Replacements in a minibinder against a core-binding domain

A tryptophan on a target helix lay at the center of the site, its broad ring flanked by methionine, leucine and isoleucine, with charged side chains farther out. The target was a core-binding (CB) domain-containing protein from Alphaproteobacteria, possibly a single domain of it, and the binder had 87 residues. All structures were computed, and the verdicts came from predictions about the interface, with no affinity measured.

Target sequence: MTHEKFSPLRERMIEDLRIHGMGDKAQKAHIRAIKHFAGFLKRSPDTATPDDLRAYRLHMTDREVTPPTYNARIMALWFLFGKICGREDL

Starting binder: LYKFLKPFFKRLLKRVGGDKDIKKVVKEIEKLLKKVKDPKKAQYKLGDLIFERMLKVKDKDAAFDVVQEIIKEVDKAAAKAEKEANQ

Predicted starting complex, target first:
């Protein structure tokens, strides 16, 4: 189920991106990056552990994700976990 | 790689000099980019360092702007470095 109305975390991310002045394309790019991570994780992103993030980074490297795509996804995760969730443990 | 970034880091460090936490991480990034010769490896390590260090910075809004700028400039510089290596 990928409907935005059933994902409070996704809605908070969109709100904070809009407050930060991000355009529609940048908002969609961040959301796509988080969806990709959620698909890898198979759980809600807010349940992520440091080991999960390490495994995700290795997964992207093993799949030979290009450096710009890798860093765009890292940026989205940083925004989600650092700015929105306050997960400094990761 | 770093030779294309030297003027950028000079300006950036002056601008963030009032935030000790951000400045410290920016200097770590600069050291990484001086050390790692391969542009692609440097780009991947940059992302890892940003995620690990900038998560702990107190001023998240200022850090967000800095991180966006660094990634953008490093992506441009890496493309330049790879093009130059083909000559």
């Amino acid at each position: 189920m990928t409907h935005e109305k059933f994902s409070p975390l996704r809605e908070r991310m969109i709100e904070d991106l809009r407050i930060h002045g991000m355009g529609d394309k940048a908002q969609k790019a961040h959301i796509r990056a988080i969806k990709h991570f959620a698909g890898f994780l198979k759980r809600s992103p807010d349940t992520a552990t440091p080991d999960d993030l390490r495994a995700y980074r290795l997964h992207m490297t093993d799949r030979e994700v290009t450096p710009p795509t890798y860093n765009a996804r890292i940026m989205a995760l940083w925004f989600l976990f650092g700015k929105i969730c306050g997960r400094e443990d990761l | 790689l770093y030779k294309f970034l030297k003027p950028f880091f000079k300006r950036l460090l002056k601008r963030v000099g009032g935030d000790k936490d951000i400045k410290k991480v920016v200097k770590e990034i600069e050291k990484l980019l001086k050390k790692v010769k391969d542009p692609k490896k440097a780009q991947y390590k940059l992302g890892d360092l940003i995620f690990e260090r900038m998560l702990k910075v107190k001023d998240k809004d200022a850090a967000f702007d800095v991180v966006q700028e660094i990634i953008k400039e490093v992506d441009k510089a890496a493309a330049k470095a790879e093009k130059e290596a083909n000559q």

The binder met the site with its third and fourth helices, and its Phe51, Met54, Leu55, Ala63 and Phe64 surrounded that tryptophan, target Trp78. Each trial was built on the best design so far, called the baseline, and compared with it.

Trial 1 made V67Q in the fourth helix, where the valine rested on target Met75. The calculation favored it, and it became the baseline. The glutamine kept Met75 and also reached target Trp78, as did binder Lys60. Its greater length probably helped cover the ring.

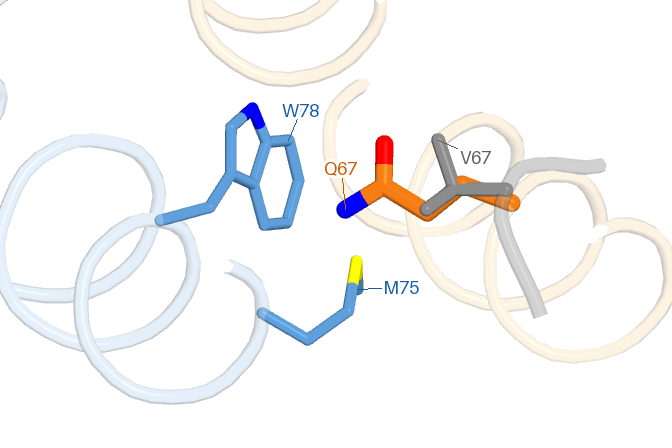
V67Q near target Met75 and Trp78, with the old side chain gray, the new one orange and target residues blue. Each close-up shows one of several predicted models, with close polar atoms joined by dashes; the text counts only contacts that most of the models share.

Trial 2 was K56H+I71T+D75V. Binder Lys56 hydrogen-bonded to the backbone of target Glu88, Ile71 lay against target Asn71 and Met75, and Asp75 against target Pro68. The design ranked lower. The histidine touched Glu88 without the bond, the threonine only grazed Met75, and the valine had no lasting contact, so shorter side chains may have thinned both ends of the interface.

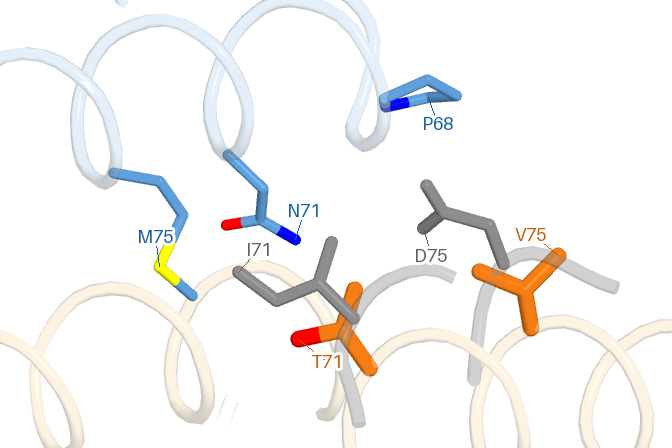
I71T+D75V near target Pro68, Asn71 and Met75.

Trial 3 combined M54A+L55Y+I71N. Binder Met54 and Leu55 both covered target Trp78, Leu55 also met target Glu88 and Leu90, and Ile71 sat on target Asn71 and Met75. By the model, this binder was less likely to bind. The tyrosine hydrogen-bonded to the target backbone at Leu77 and Trp78, but binder Phe51 and Lys60 left the ring, position 54 lost its backbone bond, and the asparagine hardly reached the target. Disturbed packing plausibly outweighed the new bonds.

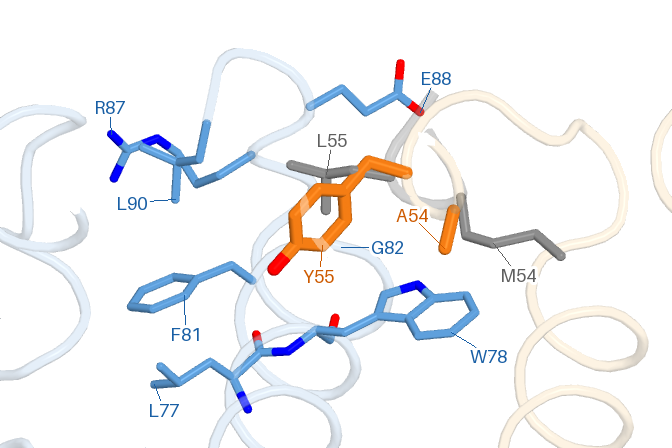
L55Y+M54A near target Leu77, Trp78 and Leu90.

Trial 4 tested F51Y+A63T+Q68N. Binder Phe51 lay among target Leu53, Ile74, Leu77, Trp78 and Leu90, while Ala63 touched Trp78 and Gln68 touched target Met75. The combination was disfavored. The tyrosine met target Arg57 but lost Leu77, Trp78 and Leu90, suggesting that a hydroxyl suited this greasy patch poorly. The threonine kept its contact, the asparagine's contacts were faint, and binder Lys60 lost its salt bridge to target Glu88.

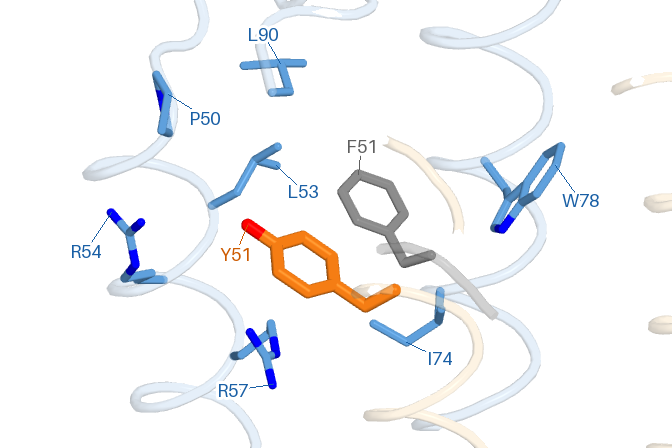
F51Y near target Leu53, Arg57, Ile74 and Trp78.

Trial 5 introduced G47F+D61Q+Q67M. The backbone of binder Gly47 hydrogen-bonded to target Asn71, Asp61 engaged target His20 and Lys83, and Gln67 lay on target Met75 and Trp78. It ranked below the baseline. The phenylalanine met target Tyr70, Asn71 and Ile74, but the bonds from binder positions 43 and 47 to Asn71 disappeared, perhaps through crowding. Neutral Gln61 gave up the Lys83 salt bridge, while the methionine kept the old partners.

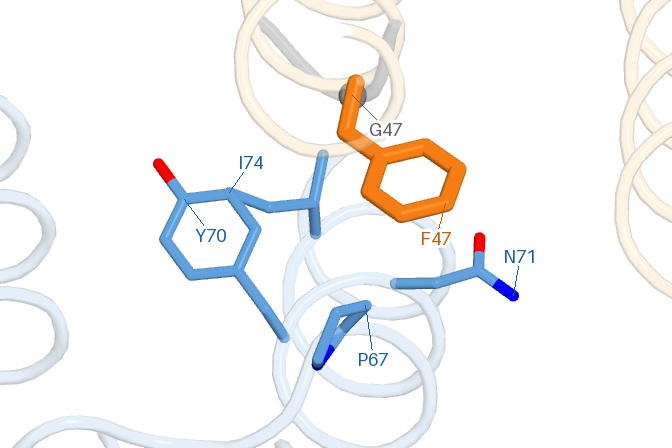
G47F near target Tyr70, Asn71 and Ile74.

Trial 6 was I50L+D65E+Q68K. Binder Ile50 brushed target Met75 and Trp78, Asp65 hydrogen-bonded to target His20, and Gln68 rested on Met75. The model judged this design more likely to bind, and all three replacements were carried forward. The lysine spanned target Met22 and Met75, the glutamate kept the His20 bond, and the leucine had no steady contact. Lysine's long hydrocarbon stem may have suited the methionines, though its effect was not isolated.

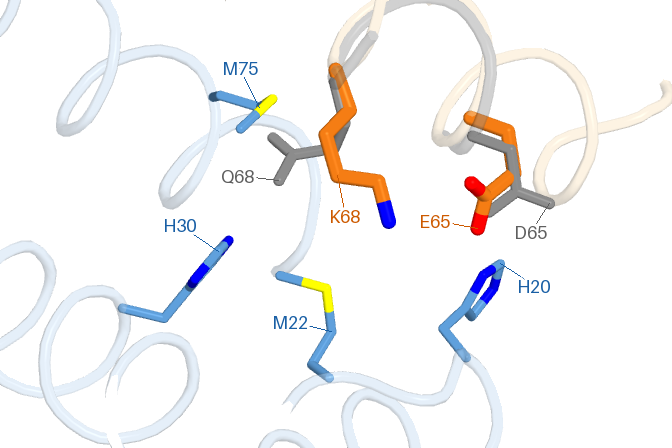
Q68K+D65E near target His20, Met22 and Met75.

Trial 7 tried A63Q+Q67S+K68R. Binder Ala63 and Gln67 touched target Trp78, and Lys68 lay across target Met22 and Met75. The calculation disfavored the result. Gln63 made no lasting contact, Ser67 met Met75 instead of the ring, and Arg68 retained only Met22. Reduced cover over Trp78 was a possible cause.

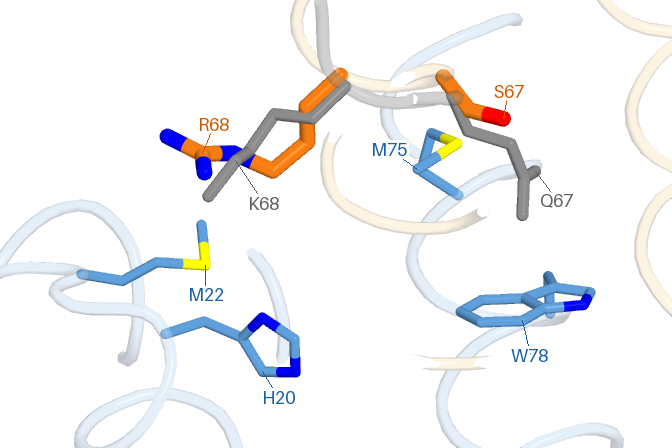
K68R+Q67S near target Met22, Met75 and Trp78.

Trial 8 made L55M+K60P+F64L. Binder Leu55 touched target Trp78 and Leu90, Lys60 lay along target Trp78, Gly82 and Lys83 and paired with Glu88, and Phe64 contacted target His20, Met22, Met75, Trp78 and Phe79. This design ranked lower. Leu64 kept the same neighbors, but Met55 traded Leu90 for target Phe81 and Gly82. Proline, short and uncharged, scarcely reached the target and lost the salt bridge, a likely cost.

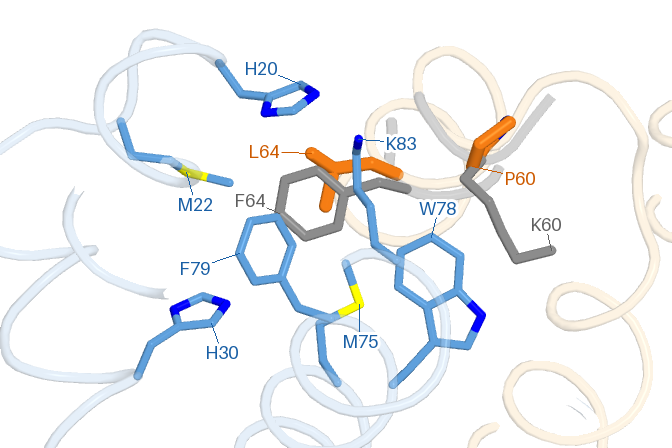
F64L+K60P near target His20, Met75, Trp78 and Lys83.

Trial 9 was L55K+K60I+E65K. Binder Leu55 and Lys60 flanked target Trp78, with Lys60 paired to target Glu88, and Glu65 bonded to target His20. Binding became less likely, by the model. Lys55 left the ring and hydrogen-bonded to the backbone of target Leu90, Ile60 stayed on the ring without a salt bridge, and Lys65 had no steady partner. The charge probably fitted better at position 60 than at 55.

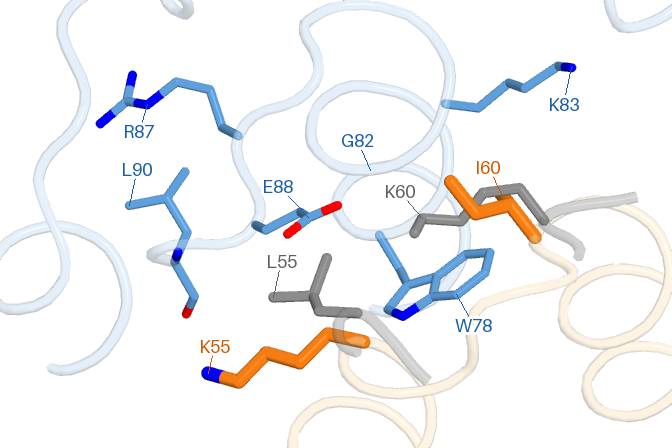
K60I+L55K near target Trp78, Glu88 and Leu90.

Trial 10 applied L55Y alone, replacing the leucine that touched target Trp78 and Leu90. It was disfavored. The tyrosine kept both and added target Phe81, Gly82, Arg87 and Glu88, but binder Lys60 lost Gly82 and its salt bridge to Glu88. The larger ring seemed to gain its contacts at a neighbor's expense.

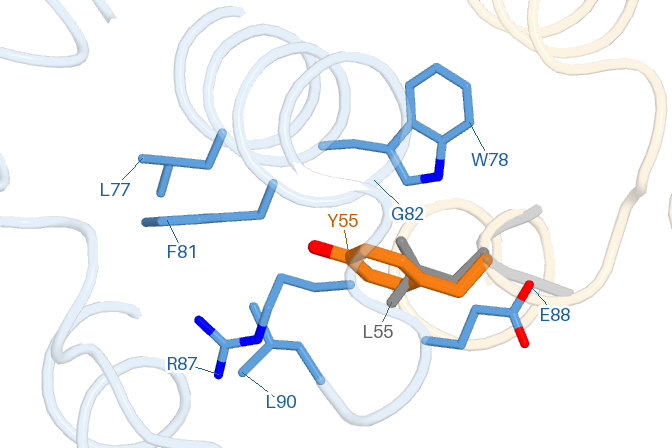
L55Y near target Trp78, Gly82, Glu88 and Leu90.

Trial 11 combined K40P+D61E+A63L. Binder Lys40 rested on target Pro67, Asp61 engaged target His20 and Lys83, and Ala63 touched target Trp78. The design ranked far lower. Glu61 preserved the aspartate's interactions, but Pro40 only skimmed Pro67 and Leu63 lost the ring. Proline may have strained the third helix, or leucine may have been too bulky, but the contacts alone did not explain so large a drop.

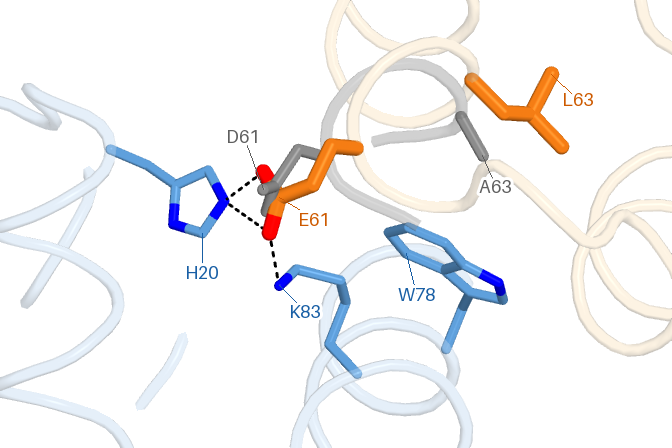
D61E+A63L near target His20, Trp78 and Lys83.

Trial 12 tested E52A+K56M+I71L. Binder Glu52 formed a salt bridge with target Arg57, Lys56 bonded to the backbone of target Glu88, and Ile71 touched target Asn71 and Met75. The ranking was about level, so the baseline stayed. The leucine kept the isoleucine's partners, while both polar links vanished. They may have mattered little, especially as binder Asp48 still paired with Arg57.

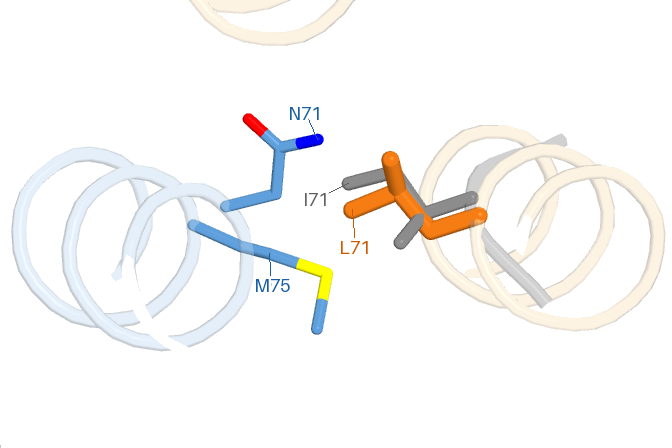
I71L near target Asn71 and Met75.

Trial 13 introduced L5N+E65R+D75N. Binder Leu5, in a loop, had no steady target contact, Glu65 bonded to target His20, and Asp75 touched target Pro68. The calculation favored this set, which became the baseline. Neither Asn5 nor Arg65 held the target, and binder Asn75 only brushed Pro68. Binder Met54 regained a backbone bond to target Trp78, but that had also happened in lower-ranked designs, so the contacts left the gain unexplained.

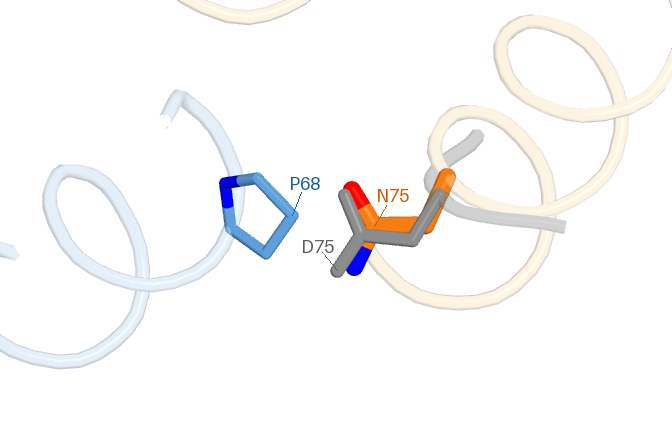
D75N near target Pro68.

Trial 14 was K20P+K27E+R65E, replacing binder residues with no steady target contact, both lysines being in the second helix. The model rated it less likely to bind. Glu65 restored the bond to target His20, while Pro20 and Glu27 stayed off the target. The proline might have disturbed its helix, or the added negative charge might have been unhelpful.

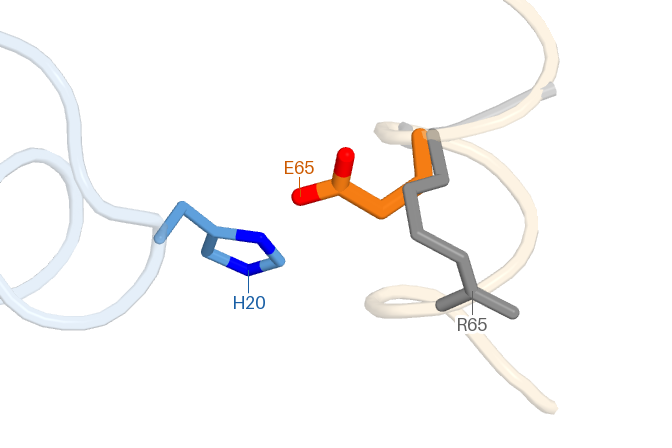
R65E near target His20.

Trial 15 made Y44L+F51R+F64M. Binder Tyr44 bonded to the backbone of target Val65 and lay against Thr66, Pro67 and Tyr70, while binder Phe51 and Phe64 flanked target Trp78. The calculation strongly disfavored it, and the binder could not be placed with confidence. Removing these aromatic rings together, while putting a charge into the hydrophobic patch, probably undid the central packing.

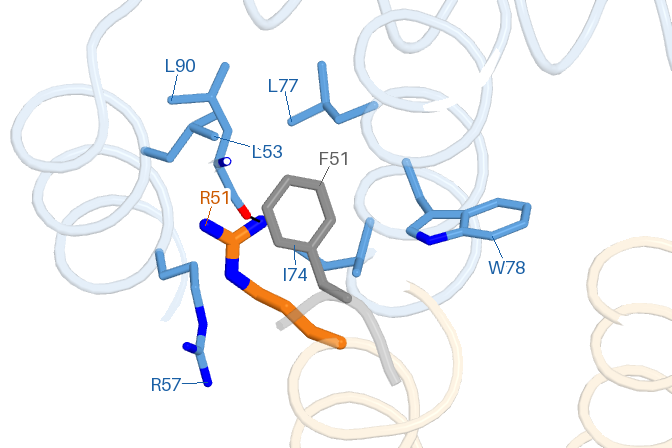
F51R near target Leu53, Ile74, Leu77, Trp78 and Leu90.

Trial 16 applied E84A late in the fourth helix, where the glutamate had no steady target contact. The ranking was essentially unchanged, and the replacement was not kept. The alanine made no contact either, consistent with a position outside the interface.

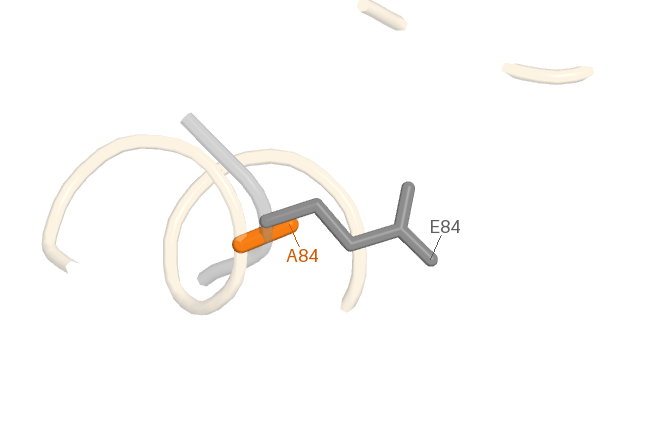
E84A, with no target residue close enough to be drawn.

The best design came from trial 13 and differed from the start by L5N+I50L+D65R+V67Q+Q68K+D75N. It ranked far higher than the starting binder, with a confidently predicted interface.

Final binder: LYKFNKPFFKRLLKRVGGDKDIKKVVKEIEKLLKKVKDPKKAQYKLGDLLFERMLKVKDKDAAFRVQKEIIKEVNKAAAKAEKEANQ

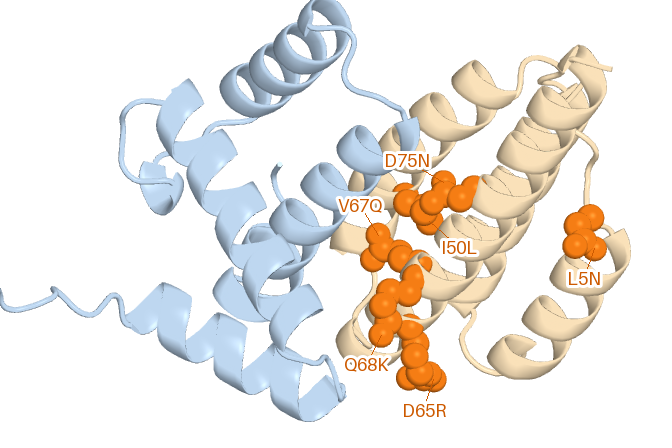
The whole final complex, with the target pale blue, the binder pale orange and side chains that differ from the start as orange spheres.

Overall, the predictions favored a close, mostly nonpolar collar around target Trp78: binder Phe51 and Phe64, Met54, leucine rather than tyrosine at 55, and a small alanine at 63. They favored longer side chains toward the target methionines, Gln67 and perhaps Lys68. Around this core, the higher-ranked designs kept binder Tyr44 by target Val65 and Tyr70, Gly47 by target Asn71, and isoleucine at 71, where leucine seemed tolerated. They also kept opposite charges matched: binder Asp48 with target Arg57, Lys60 with Glu88, and Asp61 with Lys83. The polar links from binder positions 52, 56 and 65 appeared dispensable.

The calculation disfavored designs with a hydroxyl or charge at binder position 51, bulk at 47 or 63, short polar residues at 71, or new prolines in the helices, though these were all tested alongside other replacements. Added contacts were of little predicted use when they displaced existing ones.